# Designing a minibinder against 5-formyltetrahydrofolate cyclo-ligase

The target is 5-formyltetrahydrofolate cyclo-ligase, an enzyme of folate metabolism, from Methylacidiphilum.

Target sequence: MAVGSSYSLKQVQRRLLKSKVLGLLRQKDRLDASIAITHRLCSHPVWQDAQVVALYSALPSEPDTSDIFRLAKASKKTVLFPRVDKDHLSFFIVDKKEDLEENFLNVLEPRLGCVEASIQDIDLILIPGVGFDRQGHRLGRGLGFYDRCLSLLSPRACRIGLFFSFQEFPKIYTEPHDQRLDLVITEKELIRTSSSC

The starting binder has 91 residues: MKLPEEIKEEFENLADEFLNGDFEVTEEGNLIIDGKEYSKQSLFSLVVARLYELLMELGLAEEAIDEFAEFMNEKRDELLKRFEEAVREKR

Predicted starting complex, target first:
């Protein structure tokens, strides 16, 4: 009975954040924010030291990762992207943007010929969502894929949420299986939310 | 799109600054610069980040990113070799 209250609050938070995304006025503003996020990430020692990095294919409402991909390849990092496999994420090596194809939901994912990598090899993972708080909690899109994936990561892996600054909440309501981020990066700042990075 | 000459010049300036400047060498063959330890991979990643900042300042981060990535890919082995030489000379 009480569990329904936490879920309902998450749905209210999702609705409020959807209306804030409407305030993202122009494609240029999204791209400028994504460039600033990219610079903050690439300037951080955890990125500089990482060899195996997992990115995401950005939705229009998410910070873009295209430049992050290009810079990772220029640095000879191994880059992974997720593919949805029923109820969880599997990660595959992507060497060039042509290795990504739209799935039936118009989301880019690795093509069938890409080589699967172990989640235990990930040094650093970029994680999208619809909102965050300063304690490292994130609000996902409600399907739980990243929370299940995060529970399987190596303890050494750095969990980095990429968000626009307007996606901050004072408090994100959590459930027992929700996983915390280690860092949150916005176009305005980098927030350390755990000591492990 | 042609990569600005400023990027190429700054690559050489950064390489010089890091590899001909003041640093200590660890037993593993890494550099300590301003209290931070760098492997050859992590130093190269730092150089990429600094030059990307310059590309942003020039207003070209969107337009020249592919040429920038190609340039950095071509320069990687050169910087790694210079890193190894700097380590050997200090030891």
């Amino acid at each position: 009975m009480a569990v329904g209250s936490s879920y309902s609050l998450k749905q209210v938070q999702r609705r409020l954040l959807k209306s804030k995304v409407l305030g993202l006025l122009r494609q240029k503003d999204r791209l400028d924010a994504s460039i600033a996020i990219t610079h903050r990430l690439c300037s951080h020692p955890v990125w500089q030291d990482a060899q195996v990095v997992a990115l995401y294919s950005a939705l229009p409402s998410e910070p873009d990762t295209s430049d992050i991909f290009r810079l990772a390849k220029a640095s000879k990092k191994t880059v992974l992207f997720p593919r949805v496999d029923k109820d969880h994420l599997s990660f595959f090596i992507v060497d060039k943007k042509e290795d990504l194809e739209e799935n039936f939901l118009n989301v880019l994912e690795p093509r069938l010929g890409c080589v699967e990598a172990s989640i235990q090899d990930i040094d650093l993972i970029l994680i999208p969502g619809v909102g965050f708080d300063r304690q490292g909690h994130r609000l996902g899109r409600g399907l739980g894929f990243y929370d299940r994936c995060l529970s399987l990561l190596s303890p050494r892996a750095c969990r980095i949420g990429l968000f626009f600054s307007f996606q901050e909440f004072p408090k994100i309501y959590t459930e027992p299986h929700d996983q915390r981020l280690d860092l949150v990066i916005t176009e305005k700042e980098l927030i350390r939310t755990s000591s492990s990075c | 799109m042609k990569l600005p000459e400023e990027i190429k010049e700054e690559f050489e300036n950064l390489a010089d600054e890091f590899l001909n400047g003041d640093f200590e060498v660890t037993e593993e063959g890494n550099l300590i610069i301003d209290g931070k330890e760098y492997s050859k991979q992590s130093l190269f990643s730092l150089v990429v980040a600094r030059l990307y900042e310059l590309l942003m300042e020039l207003g070209l981060a969107e337009e020249a990113i592919d040429e920038f990535a190609e340039f950095m890919n071509e320069k990687r082995d050169e910087l790694l070799k210079r890193f190894e030489e700097a380590v050997r000379e200090k030891r």

The site is mostly helical. One stretch of the target runs from Ile35 through His39 and Cys42 to Gln48 and Asp49. Another runs from Asp67 through Arg70 and Ala74 into a loop bearing Lys76 and Lys77.

All structures here are predicted, and every binding outcome is computed from their interfaces rather than measured. Each step mutates the running best, initially the starting binder, and is compared with it.

## 1. Leu46Glu/Tyr52Phe/Ala69Leu

Leu46Glu/Tyr52Phe/Ala69Leu is expected to hurt binding. In the starting binder, Leu46 rests on the target's Gln48, and Ala69 grazes its Arg70 and Ala74. Binder Tyr52 lies against the target's Thr38, His39 and Leu71 and hydrogen-bonds to its Asp67. The variant adds a charge, removes that hydroxyl and enlarges a small residue all at once. It has no reliable pose, and the causes cannot be separated.

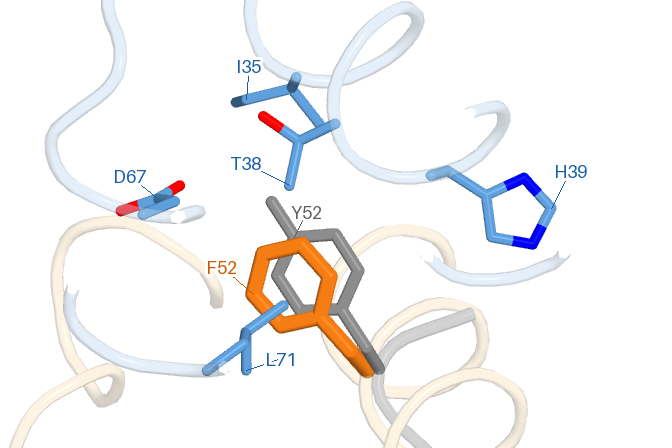
Tyr52Phe overlaid on the earlier pose near target Thr38, His39, Asp67 and Leu71, with the old side chain gray, the new one orange and target residues blue. Only one of the repeated predictions is pictured each time, with dashes for its possible hydrogen bonds; the discussion ignores those that don't recur across predictions.

## 2. Leu31Ile

Leu31Ile is computed to be unfavorable, so the starting binder stays. Binder Leu31 sits in the second strand and has no consistent contact with the target, yet the variant cannot be placed with confidence. The contacts do not explain this.

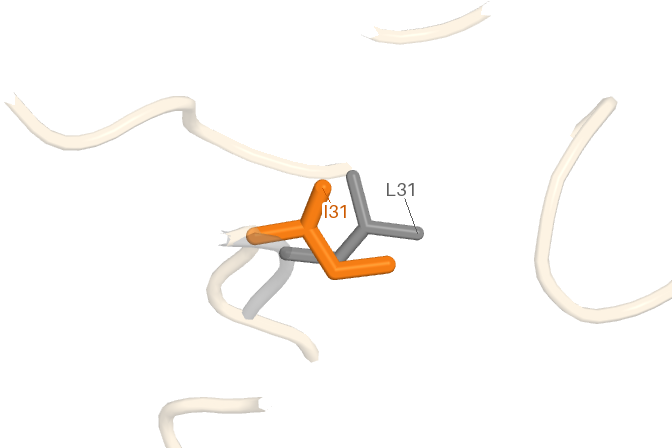
Leu31Ile, with no target residue near enough to draw.

## 3. Leu46Ala/Ile65Val/Ala69Ile

With Leu46Ala/Ile65Val/Ala69Ile the modelled interaction gets stronger, and this becomes the running best. In the binder's third helix, Ile69 settles on the target's Ala74, which alanine only skimmed. Val65 keeps the old contact with target Arg70 but gives up Asp67. In the second helix, Ala46 retains just a light touch on target Gln48.

Other contacts shift too. Binder Val48 reaches target Ala74, and binder Ser42 hydrogen-bonds to target Asp49. Binder Tyr52 leaves the target's Thr38 and His39 to lean on Asp67, while binder Ala49 loses target Cys42. Closer nonpolar packing around Ala74 may contribute, but no single mutation can take the credit.

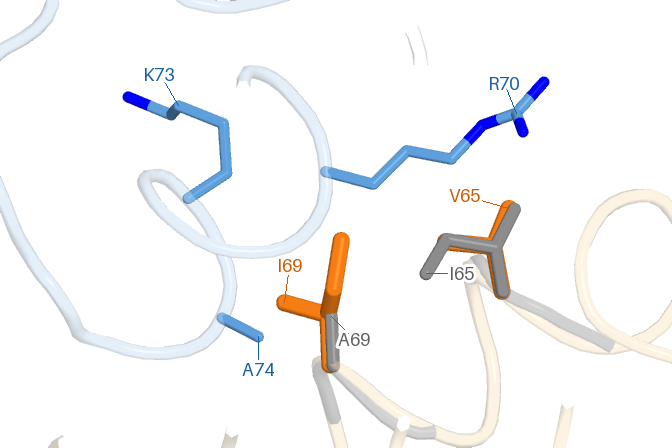
Ile65Val and Ala69Ile by target Arg70, Lys73 and Ala74, with the old binder overlaid on the new pose.

## 4. Ile69Phe

Ile69Phe is expected to hurt considerably and is dropped. Binder Ile69 fits against target Ala74, whereas the phenylalanine variant finds no dependable pose. Alanine leaves a partner close to the helix backbone, where a rigid ring may be hard to accommodate.

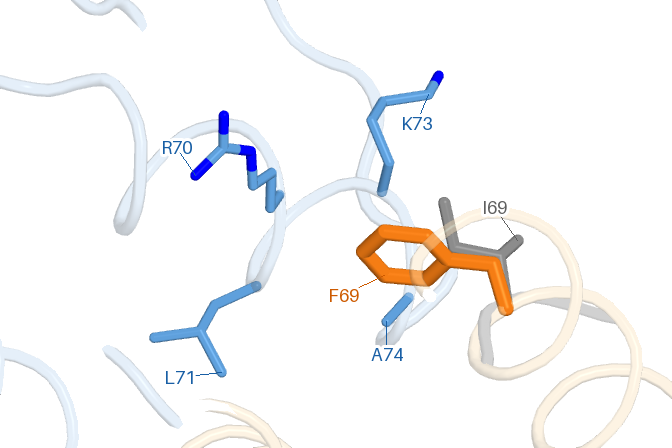
Ile69Phe overlaid on the earlier pose beside target Arg70, Leu71, Lys73 and Ala74.

## 5. Phe44Gln/Glu62Gln/Asn73Gln

The modelled interaction gets much weaker with Phe44Gln/Glu62Gln/Asn73Gln. Beforehand, binder Phe44 covers target Ser75, while binder Glu62 and Asn73 just brush target Arg70 and Lys76, respectively. The variant's placement is uncertain. Losing an aromatic surface or a negative charge near arginine could each be costly, but neither is isolated here.

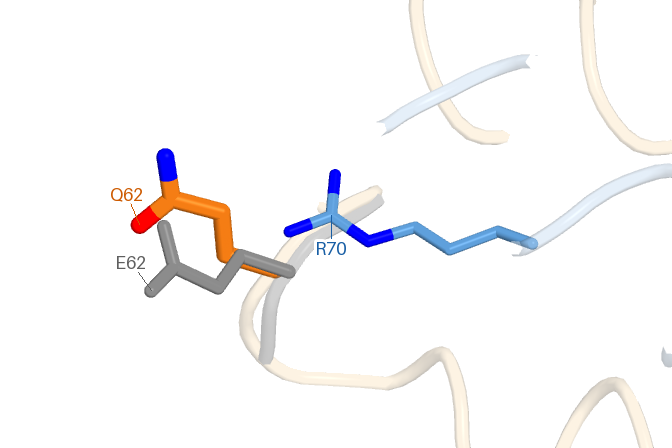
Glu62Gln overlaid on the earlier pose next to target Arg70.

## 6. Arg76Leu

Arg76Leu is computed to be strongly unfavorable. Binder Arg76, in the third helix, lies along the target's Lys76, and with leucine no convincing complex emerges. Although both original residues are positive, their long side chains can touch while the charged tips reach water. Leucine may lack the reach or polarity for this.

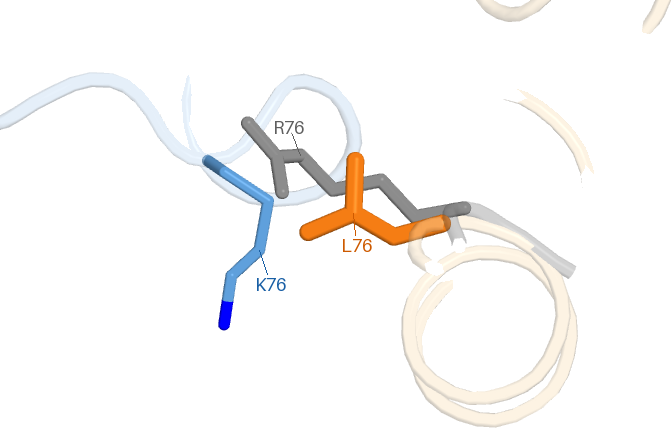
Arg76Leu beside target Lys76.

## 7. Val48Tyr

Val48Tyr is expected to hurt a great deal. Binder Val48 meets target Ala74 from the second helix, and the tyrosine variant has no trustworthy pose. As with phenylalanine at binder position 69, a large ring probably crowds a spot where the helices come close.

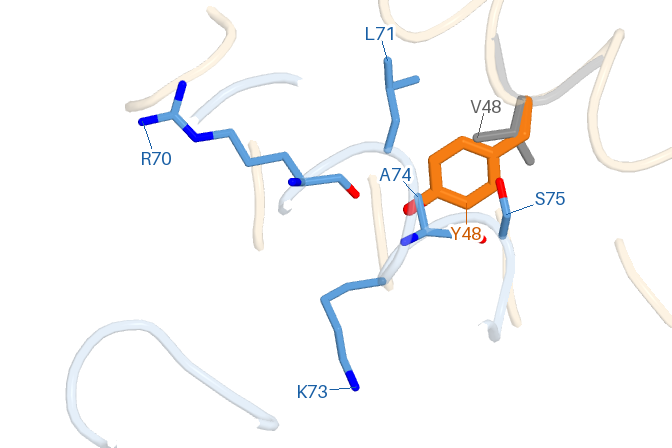
Val48Tyr overlaid on the earlier pose among target Arg70, Leu71, Lys73, Ala74 and Ser75.

## 8. Ile69Leu

Ile69Leu makes the modelled interaction much weaker. Binder Ile69 packs against target Ala74, but its isomer leaves the complex poorly defined. Since leucine and phenylalanine both branch farther from the backbone than isoleucine, shape seems to matter here beyond size or hydrophobicity.

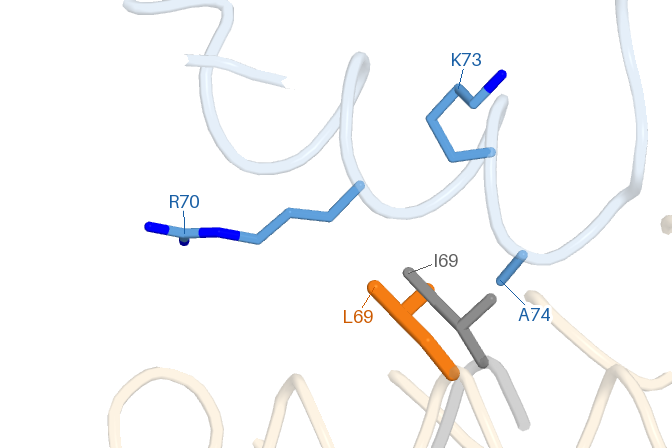
Ile69Leu near target Arg70, Lys73 and Ala74.

## 9. Asn73Asp

Asn73Asp is computed to be roughly neutral and is not kept. Binder Asn73 hardly reaches target Lys76, while aspartate forms a salt bridge with it. Surface ion pairs compete with water, which may be why this one brings no net benefit.

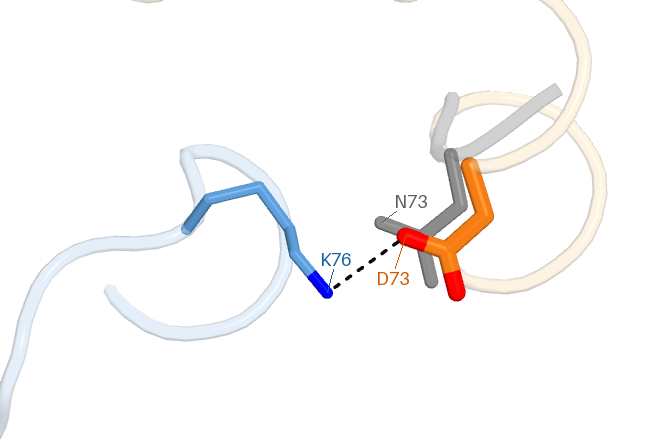
Asn73Asp next to target Lys76.

## 10. Tyr52Lys

Tyr52Lys is computed to be highly unfavorable. Binder Tyr52 spreads across the target's Asp67, Arg70 and Leu71 and hydrogen-bonds to Asp67. Lysine could in principle pair with that aspartate, but no reliable pose results. It lacks the ring's broad surface and would put a positive charge near Arg70, either of which could explain the loss.

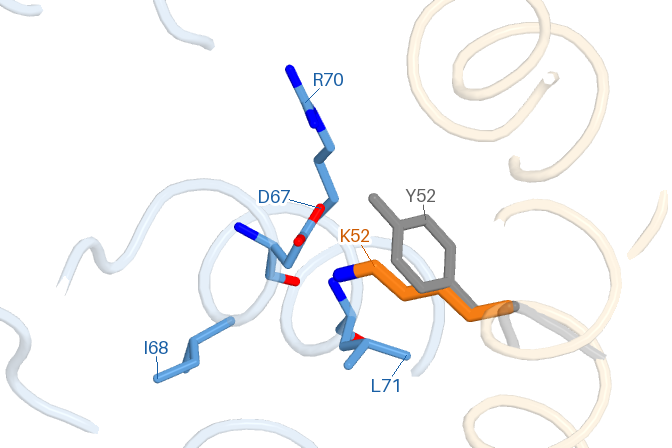
Tyr52Lys overlaid on the earlier pose by target Asp67, Ile68, Arg70 and Leu71.

## 11. Tyr52Phe

Tyr52Phe alone leaves the modelled interaction about the same, and tyrosine stays. Phenylalanine loses the hydrogen bond to target Asp67 but still packs against Asp67, Arg70 and Leu71. Elsewhere, binder Ala46 and Ala49 meet target Gln48 and Cys42, and binder Ser42 loses its bond to target Asp49.

Together with the lysine result, this suggests that the ring matters more than the hydroxyl. It also points to the other mutations as the trouble in step 1, although the background was different then.

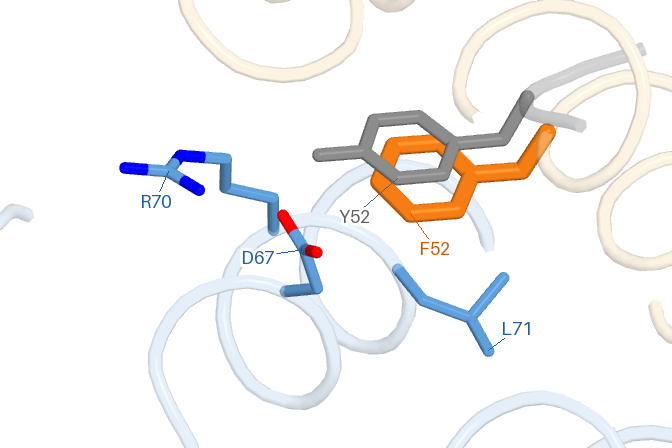
Tyr52Phe with target Asp67, Arg70 and Leu71.

## 12. Glu53Ile

Glu53Ile is expected to help greatly and joins the running best. Binder Glu53, in the second helix, touches target His39, whereas isoleucine covers both His39 and Cys42. A ring and a weakly polar cysteine plausibly suit a hydrocarbon side chain better than a carboxylate, which is costly to shield from water.

Binder Ala46 and Ala49 also close onto target Gln48 and Cys42, binder Met56 moves from target Ile35 to Asp67, and binder Ser42 loses its hydrogen bond to target Asp49.

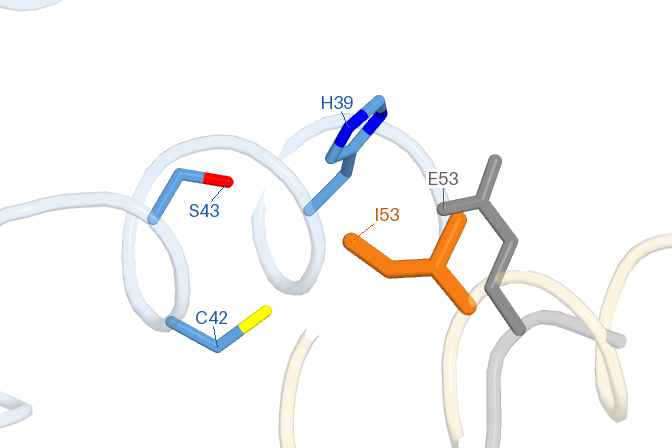
Glu53Ile beside target His39, Cys42 and Ser43.

## 13. Glu62Arg

The modelled interaction gets far weaker with Glu62Arg. Binder Glu62, in the third helix, now lies against target Arg70. The replacement arginine sits close to that same residue, so repulsion between positive charges is the likely cause.

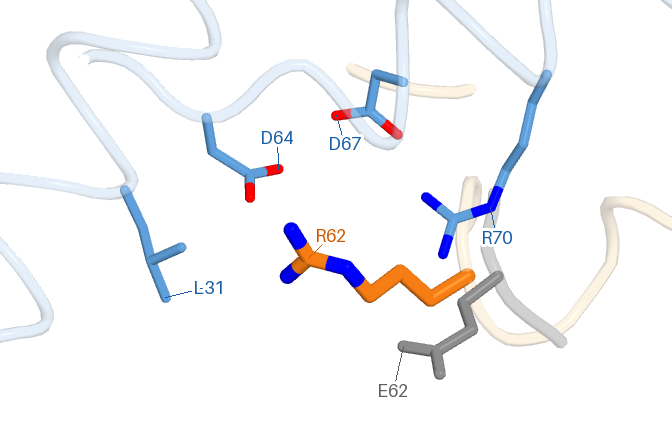
Glu62Arg near target Leu31, Asp64, Asp67 and Arg70.

## 14. Ala61Ser

Ala61Ser is computed to be favorable and is carried forward. Binder Ala61, in the loop before the third helix, grazes target Asp67, and serine makes no lasting target contact. However, binder Glu62 gains salt bridges to target Arg70 and Lys97, and binder Ile69 reaches target Lys73, while binder Met56 leaves target Asp67.

The effect therefore looks indirect. Serine often caps the start of a helix and may help position the neighboring glutamate.

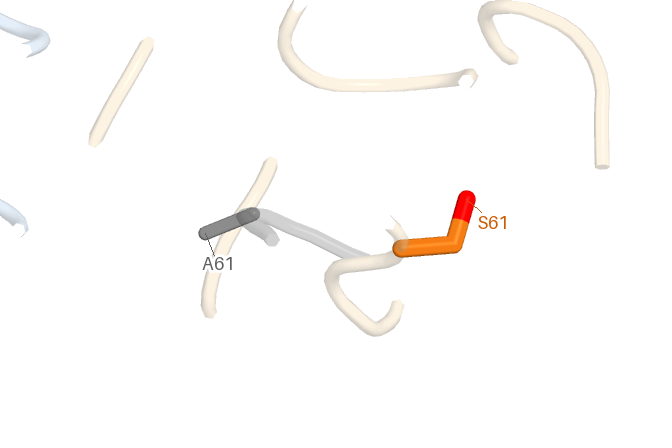
Ala61Ser with the old binder overlaid on the new pose and no target residue near enough to draw.

## 15. Ser42Phe/Leu60Phe/Arg76Tyr

Ser42Phe/Leu60Phe/Arg76Tyr is expected to hurt badly. Binder Phe42 adds target Pro45 to serine's contacts with Gln48 and Asp49. Binder Phe60 loses leucine's faint contact with target Asp67 and Arg70, and binder Tyr76 rests on target Lys76 as arginine did.

Binder Phe44 and Ile69 gain packing on target Lys76 and Arg70, but binder Glu62 loses its bridge to target Lys97. The contacts do not clearly account for so large a loss, and added packing is evidently no guarantee of improvement.

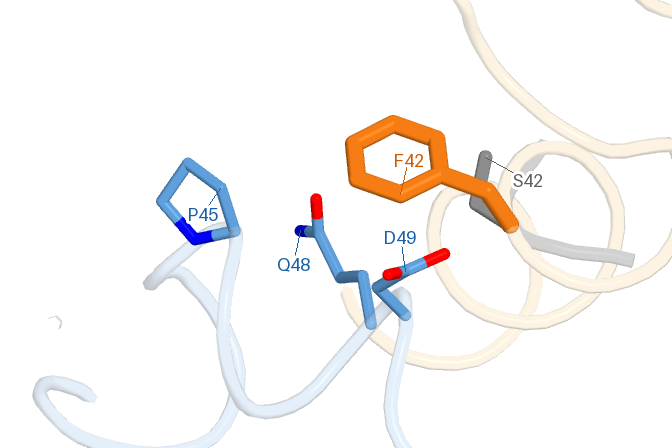
Ser42Phe by target Pro45, Gln48 and Asp49.

## 16. Ser42Asp/Ser45Leu/Ala46Glu

Ser42Asp/Ser45Leu/Ala46Glu is computed to be very unfavorable. In the running best, all three binder residues touch target Gln48. Binder Ser42 also meets target Asp49, and binder Ser45 hydrogen-bonds to target Lys77. The variant cannot be positioned reliably. It would bring acids near Asp49, remove the hydroxyl at binder position 45 and add bulk, and any of these might be responsible.

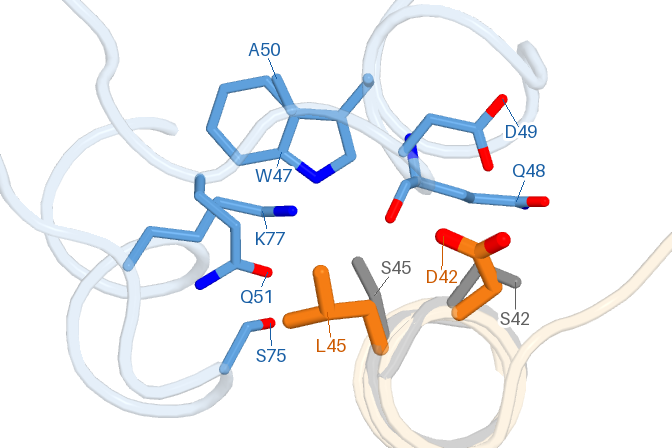
Ser45Leu and Ser42Asp overlaid on the earlier pose near target Gln48, Asp49, Ser75 and Lys77.

## 17. Asn73His

With Asn73His the modelled interaction gets stronger, and the mutation is kept. Binder Asn73 by now packs against target Lys76. Histidine preserves that contact, extends to target Ala74 and hydrogen-bonds to the backbone of target Lys73. Combining ring packing with a bond to a fixed backbone group may be worth more than aspartate's salt bridge to a flexible lysine.

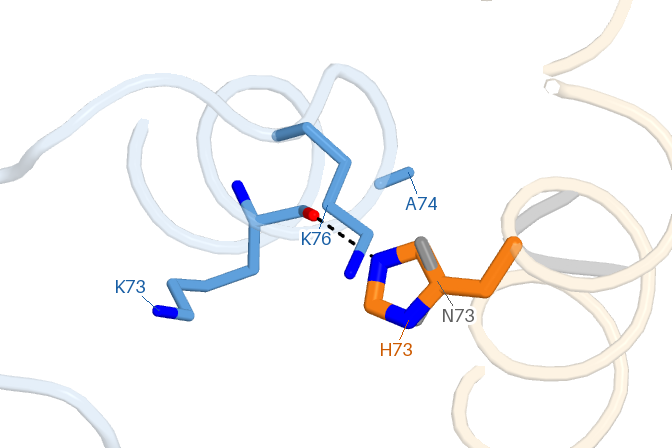
Asn73His with target Lys73, Ala74 and Lys76.

## The best design

The best design carries Leu46Ala/Glu53Ile/Ala61Ser/Ile65Val/Ala69Ile/Asn73His. Its modelled interaction is far stronger than the starting binder's, and its interface is predicted with confidence.

Final sequence: MKLPEEIKEEFENLADEFLNGDFEVTEEGNLIIDGKEYSKQSLFSAVVARLYILLMELGLSEEAVDEFIEFMHEKRDELLKRFEEAVREKR

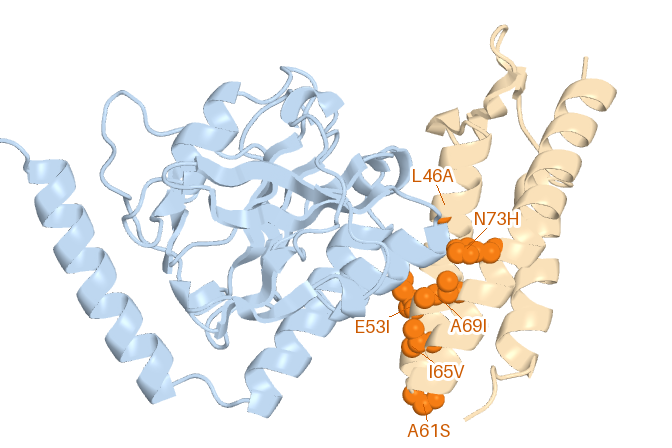
The whole final complex, with the target pale blue, the binder pale orange and side chains that differ from the start as orange spheres.

## What this target wants

The predictions favor close nonpolar packing from the binder's second and third helices. Target Ala74 is surrounded by binder Val48, Phe68, Ile69, Met72 and His73, with compact valine preferred over tyrosine at 48 and isoleucine over leucine or phenylalanine at 69. The target's His39 and Cys42 favor isoleucine over glutamate at binder position 53. Binder position 52 suits an aromatic ring across target Asp67, Arg70 and Leu71, with the hydroxyl optional.

Among polar residues, the predictions favor glutamate at binder position 62 opposite target Arg70, serine just before it, histidine at 73 and arginine at 76. Small residues at binder positions 42, 45 and 46, facing target Gln48 and Asp49, also appear suitable, as does binder Phe44 on target Ser75, though these are tested only in combinations.

The predictions argue against extra bulk near target Ala74, positive charge at binder positions 52 and 62, leucine at 76 and isoleucine at 31. A new salt bridge or extra contact does not by itself mean stronger predicted binding.